# Reading a minibinder interface on a DUF4280 protein

The target is a DUF4280 domain-containing protein from Eubacteriales.

Target sequence: MIFKVKEGAKLSCTLGSCQTCLQVPVSHGAVLQGKNEATIADNKAGVNIMPFGTCARVSPPVPCTPVLMMKWLMGNSTNKIRGEMALLNCSILPCLNGGIIKVEKSGQKED

Starting minibinder sequence: SLIAVLRKLRKEALKYNKMMNDDLVAQGEEMSDESNEEHMQMVFEPFQQIANAAGSPAAHAVAQQEKREQRRENRAIRRDARRRLHQ

Here is the predicted structure of the unmutated complex.
Amino acid sequence: MIFKVKEGAKLSCTLGSCQTCLQVPVSHGAVLQGKNEATIADNKAGVNIMPFGTCARVSPPVPCTPVLMMKWLMGNSTNKIRGEMALLNCSILPCLNGGIIKVEKSGQKED
Amino acid sequence: SLIAVLRKLRKEALKYNKMMNDDLVAQGEEMSDESNEEHMQMVFEPFQQIANAAGSPAAHAVAQQEKREQRRENRAIRRDARRRLHQ
């Protein structure tokens, strides 16, 4: 089922060792169930996206240091918040270290 | 390697394409050609822009090939969705 994503969504990386929570510290002007809604522009390491523990791009794994040069892909093309597509639970964010960041839980109560 | 990353990205993009089509079919609807074209552009076009800025026609060409492969495989997804709507 397709859900809009909000702050507190659970994220994983295909090369990561643990899940993290999406942060949206400054509202874009839209709130969903008491939390800020996310957009495809919420792609900043250390602000929106926290390290996923270790990164298995090499063996043995090294600390995760996300390198995020692209907006999230596969957002909601018909729902924009201040000009940016709303983030969906099916959206992905490539990391240039070789991992793909995914939404495991949207942060919505029904998910 | 770059090729391995782009192939993984194509596989994820196709899962997304199927998921979007399946959701519409469940509502008795078909994805429009316009919406489908947006979905076909959104994954590899940003990567090609980075490749162009880096002056790498080889990276651009690999991404272009993966985009063509996504479009080819997506045609099967769309045919299946249309078949299911007409049952």

All structures and shifts in binding described here come from computation, and none has been checked by experiment.

## The contact faces of helices 1 and 2

The first mutant carries L9→D in the binder, and the predicted consequence for complex formation is a large loss. In the starting design, which is our initial baseline, L9 on helix 1 rests against target P94 and I100. With aspartate there, the binder has no reliable placement on the target. The likely reason is that a short, charged side chain gives up leucine's nonpolar contact and is costly to bury against those residues. The baseline keeps L9.

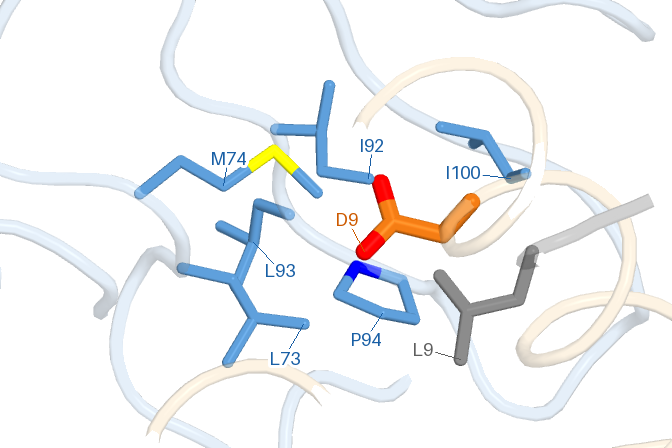
Binder L9→D laid onto the baseline's pose near target L73, P94 and I100, with the old side chain in gray, the new one in orange and target residues in blue. Only one of the repeated predictions is pictured each time, with dashes for its possible hydrogen bonds; only those that persist from model to model count as bonds in the text.

Consider H39→Y, on binder helix 2. Relative to the baseline, predicted affinity is sharply lowered. The histidine only grazes target S77, and the tyrosine mutant cannot be positioned with any certainty. So light a contact does not explain so large a loss, though the bigger ring may be hard to accommodate. H39 stays.

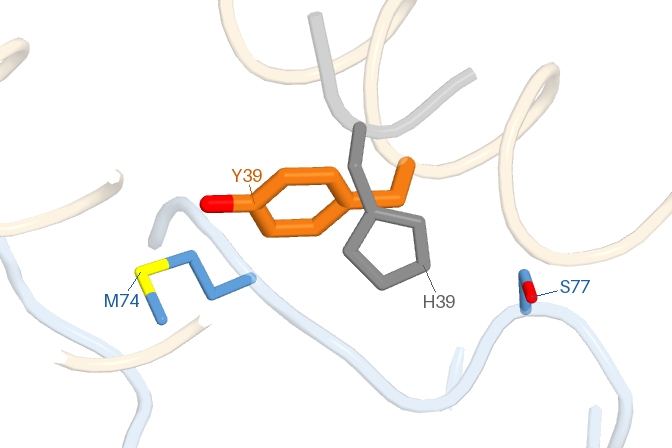
Binder H39→Y beside target M74 and S77.

If the binder takes on Y16→W, its engagement with the target is expected to be impaired. Y16, on helix 1, lies against the target loop residues M74 and C90, while the tryptophan version yields no trustworthy arrangement to compare. Both side chains are aromatic, so the trouble may be the width and shape of the indole. The mutation is dropped.

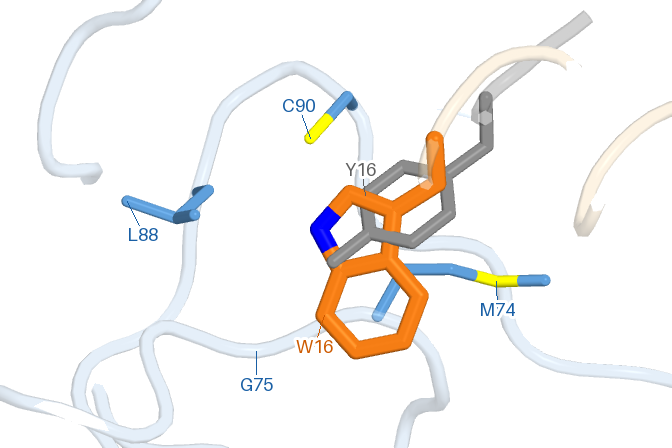
Binder Y16→W with target M74, G75, L88 and C90.

For I50→F, the predicted outcome is a loss of affinity. I50 on binder helix 2 nestles against target M69 and M70, and with phenylalanine the binding mode becomes uncertain. Methionines often make good partners for aromatic rings, but here a rigid ring may not fit the space that isoleucine occupies. The baseline is unchanged.

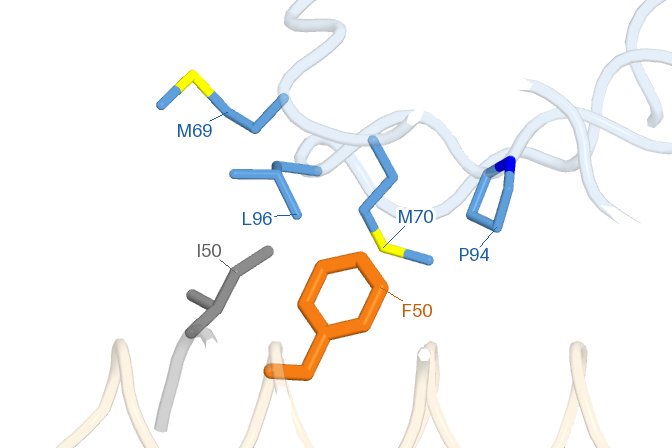
Binder I50→F overlaid on the baseline's pose, with target M69, M70, P94 and L96.

## Either end of helix 1

The A26→E change seems to hurt, going by the prediction. Binder A26 sits far along helix 1 and has no consistent contact with the target, and the glutamate mutant lacks a dependable bound structure. The contacts offer no explanation, so any effect through charge or the binder's own fold is conjecture. Alanine is retained.

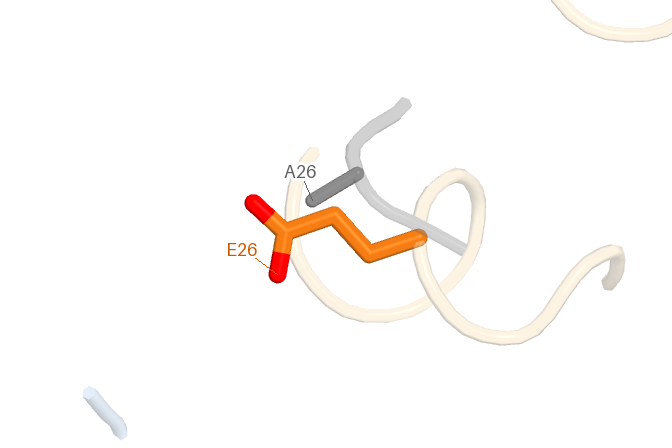
Binder A26→E, with no target residue near enough to be drawn.

Once V5→L is introduced, the design is predicted to bind more tightly. Near the start of helix 1, valine touches target G98, whereas leucine reaches both G98 and I100. Glycine leaves the strand's backbone exposed, and a longer aliphatic side chain can plausibly lie across it and meet the nearby isoleucine.

The surrounding contacts shift too. Binder L2 meets target L96, binder K8 hydrogen bonds to the backbone of target G98, and binder Q49 meets target M70, while binder V43 leaves target L73 and M74. The benefit may therefore include a reseating of both helices. This mutant becomes the baseline.

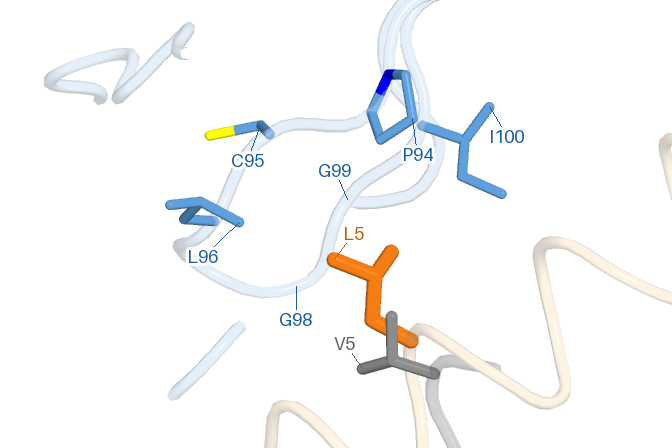
Binder V5→L beside target P94, L96, G98 and I100.

Next comes L5→N, and its computed effect on complex formation is a large loss. Leucine covers target G98 and I100, but with asparagine no convincing complex emerges. The two side chains branch in a similar way, which points to polarity as the problem: an amide needs hydrogen bond partners that it may not find here. Across valine, leucine and asparagine, the pattern suggests a need for both nonpolar character and reach. L5 stays.

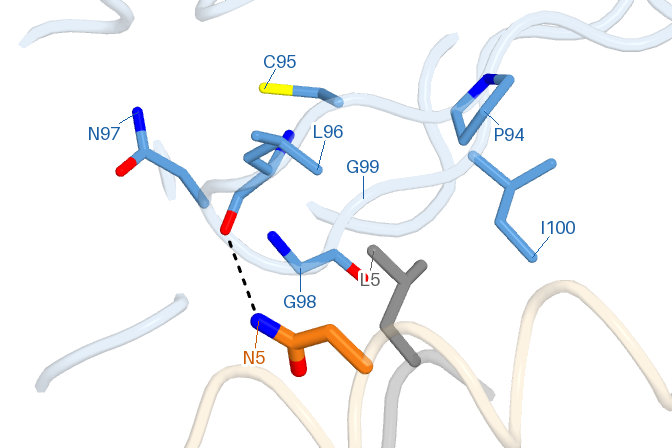
Binder L5→N along the target stretch from P94 to I100.

## Around target L73 and M85

Consider M42→V on binder helix 2. Modelled affinity is lowered relative to the baseline, where M42 leans on target M85. Valine contacts target I40 and L73 instead. Elsewhere, binder E38 gains a salt bridge with target K80, and binder L2 loses target L96. A new salt bridge, then, does not guarantee a better design. Methionine's length and flexibility may suit this spot better than a short, beta-branched side chain, and M42 is kept.

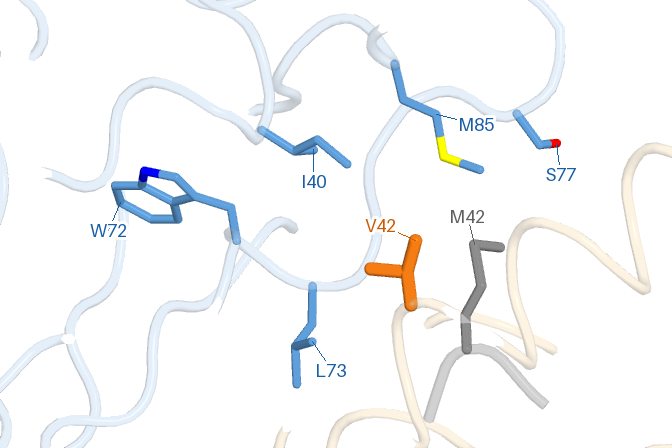
Binder M42→V among target I40, W72, L73, S77 and M85.

If the binder takes on L9→D now that it carries L5, its engagement is predicted to be severely impaired. In this baseline L9 sits against target L73, and aspartate again leaves the binding mode unresolved. The leucine's partners differ between the two backgrounds but are nonpolar in both, which supports the idea that a carboxylate is unwelcome here. L9 remains.

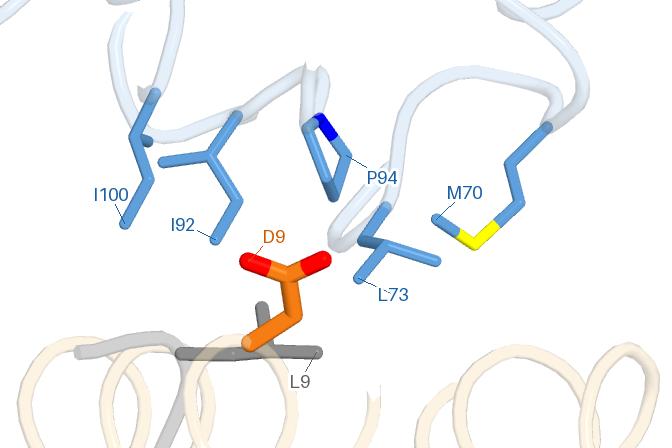
Binder L9→D with target M70, L73, I92, P94 and I100.

For M42→I, the computed outcome is a loss of affinity. Methionine's contact with target M85 gives way to a faint brush with target S77. Isoleucine is about as large as methionine and amply hydrophobic, so shape looks like the issue. Like valine, it branches close to the backbone and fails to reach M85. The baseline keeps its methionine.

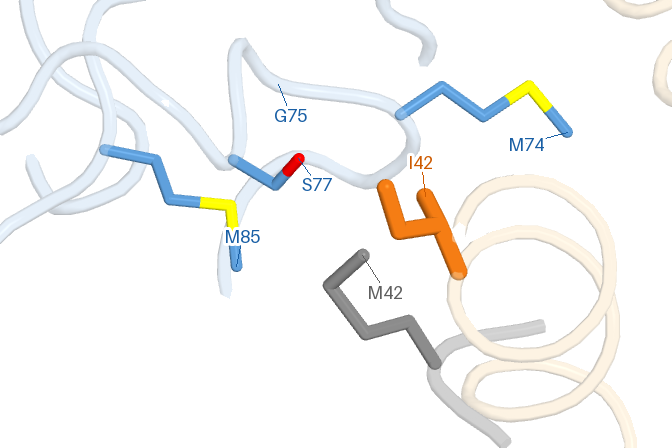
Binder M42→I near target M74, G75, S77 and M85.

## The target loops bearing M70, M74 and C90

The Y16→R change seems to help predicted binding a great deal. Arginine keeps the tyrosine's contacts with target M74 and C90 and adds target I92. Binder L9 also picks up target P94, and binder M20 picks up target M74 and C90. In exchange, binder L5 loses target I100, and binder M19 loses target I2 and C90.

The new positive charge lies close to target K102, which would ordinarily count against it. One reading is that arginine's slender, flexible chain follows this surface better than either a tyrosine or a tryptophan ring. Binder E12, which pairs with K102 in the starting design, might also soften the repulsion. R16 joins L5 in the baseline.

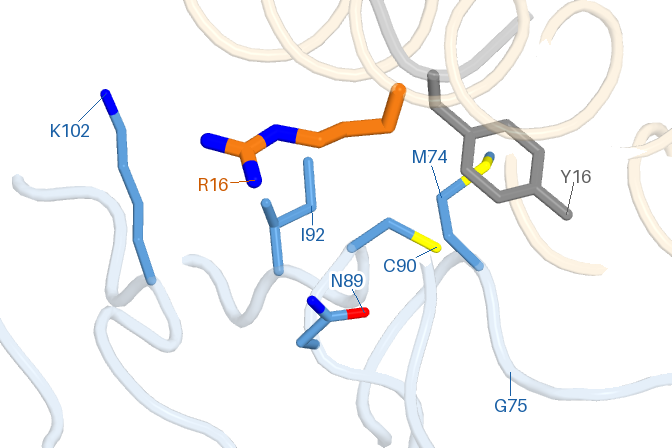
Binder Y16→R with target M74, C90, I92 and K102.

Once P46→A is introduced, the design becomes a much tighter binder in the model. Alanine touches the same target residues as proline, M70 and L73, so the local contacts do not account for the gain. The differences lie mostly along helix 2, where binder H39, M42 and A53 gain contacts with target M85, I40 and L96, respectively. On helix 1, binder L5 loses a contact with target L96.

Proline lacks the backbone NH needed for a helical hydrogen bond and tends to bend a helix. Alanine probably lets helix 2 take a more regular shape and meet the target along more of its length. A46 is carried forward with L5 and R16.

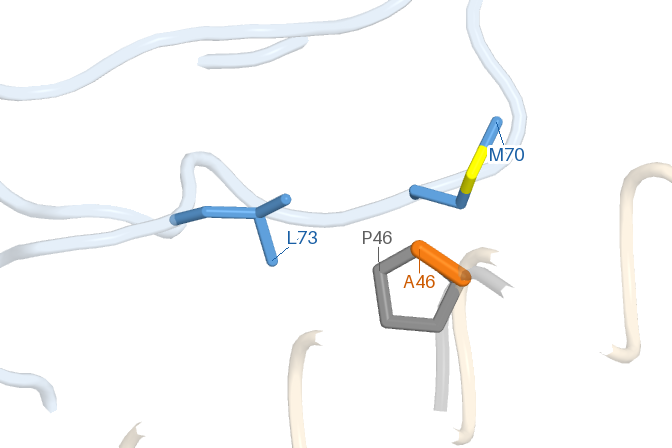
Binder P46→A facing target M70 and L73.

With N17→E, the predicted consequence for complex formation is essentially no difference. Asparagine on binder helix 1 only skims target M74, and the longer glutamate makes fuller contact with it. The carboxylate gains no salt bridge, however, and a little extra contact at what may be the rim seems to count for little. The baseline keeps N17.

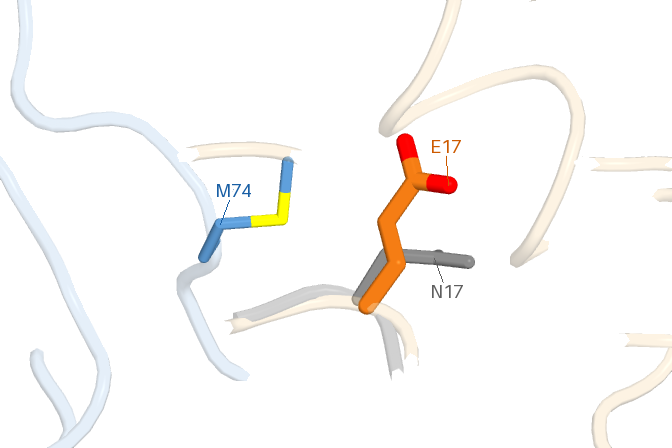
Binder N17→E next to target M74.

Consider M20→I, about a turn farther along helix 1. Computed affinity is neither clearly raised nor lowered. Isoleucine preserves the contacts with target M74 and C90 and adds target I2, while binder H39 settles against target S77. The same substitution is unfavorable at binder position 42, so position 20 appears less particular about the shape of its nonpolar side chain. M20 stays.

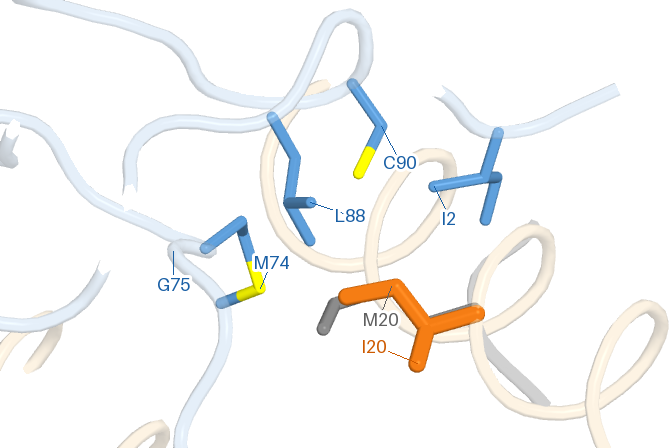
Binder M20→I with target I2, M74, L88 and C90.

## Helix 2 beside target M69 and L96

If the binder takes on Q49→W, its engagement with the target is expected to be preserved at about the same level. Glutamine contacts target M70, and tryptophan spans both M69 and M70, but the neighboring binder residue I50 loses its own contact with M70. The large ring may simply redistribute contact between neighbors. It is not adopted.

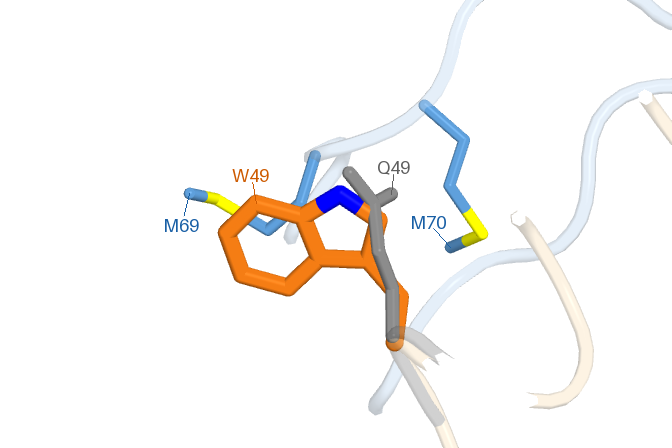
Binder Q49→W beside target M69 and M70.

For A53→I, the predicted outcome is no appreciable change in affinity. Both side chains rest on target L96. Binder L5 regains contact with that leucine, while binder A46 loses target M70, so the added bulk appears to be tolerated without a net benefit. The baseline keeps A53.

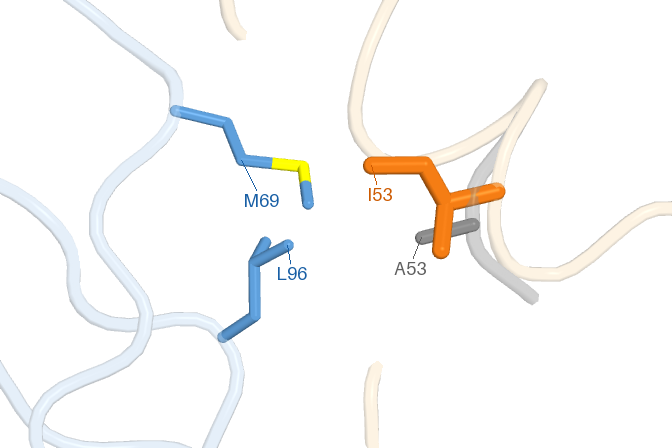
Binder A53→I near target M69 and L96.

## The interface as a whole

The best design in the series combines V5→L, Y16→R and P46→A. It is predicted to bind far better than the starting design, and its interface is modelled with confidence.

Final minibinder sequence: SLIALLRKLRKEALKRNKMMNDDLVAQGEEMSDESNEEHMQMVFEAFQQIANAAGSPAAHAVAQQEKREQRRENRAIRRDARRRLHQ

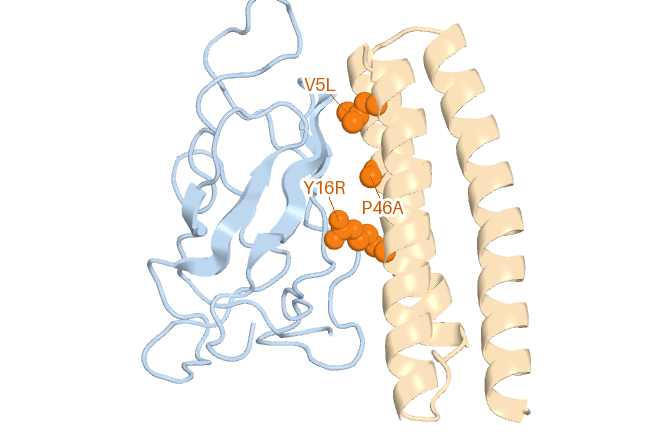
The whole final complex, with the target in pale blue, the binder in pale orange and the side chains that differ from the start as orange spheres.

On helix 1, the predictions favor leucines at binder positions 5 and 9, which together cover target L73, P94, G98 and I100. At position 16 they prefer arginine to either aromatic residue tried, lying along target M74, C90 and I92, and position 20 accepts methionine or isoleucine. Binder K8 hydrogen bonds to the backbone of target G98, and binder E12 forms a salt bridge with target K102, though neither is tested by mutation.

On helix 2, they favor histidine at 39, which in the final model contacts target M74 and M85 and hydrogen bonds to the backbone of target G75. They also favor a flexible methionine at 42 against target I40 and M85, a helix-friendly alanine at 46 against target M70 and L73, and isoleucine at 50 against target M70. Binder S35 and E38 add untested polar links to target S77 and K80, respectively.

The binder residues to avoid, by these predictions, are asparagine at 5, aspartate at 9, glutamate at 26, valine or isoleucine at 42, proline at 46, and the bulkier rings tried at 16, 39 and 50. The larger side chains tried at 17, 49 and 53 bring no clear benefit. Overall, the predictions favor two uninterrupted helices whose side chains match the shape of the target's nonpolar surface, with polar contacts alongside.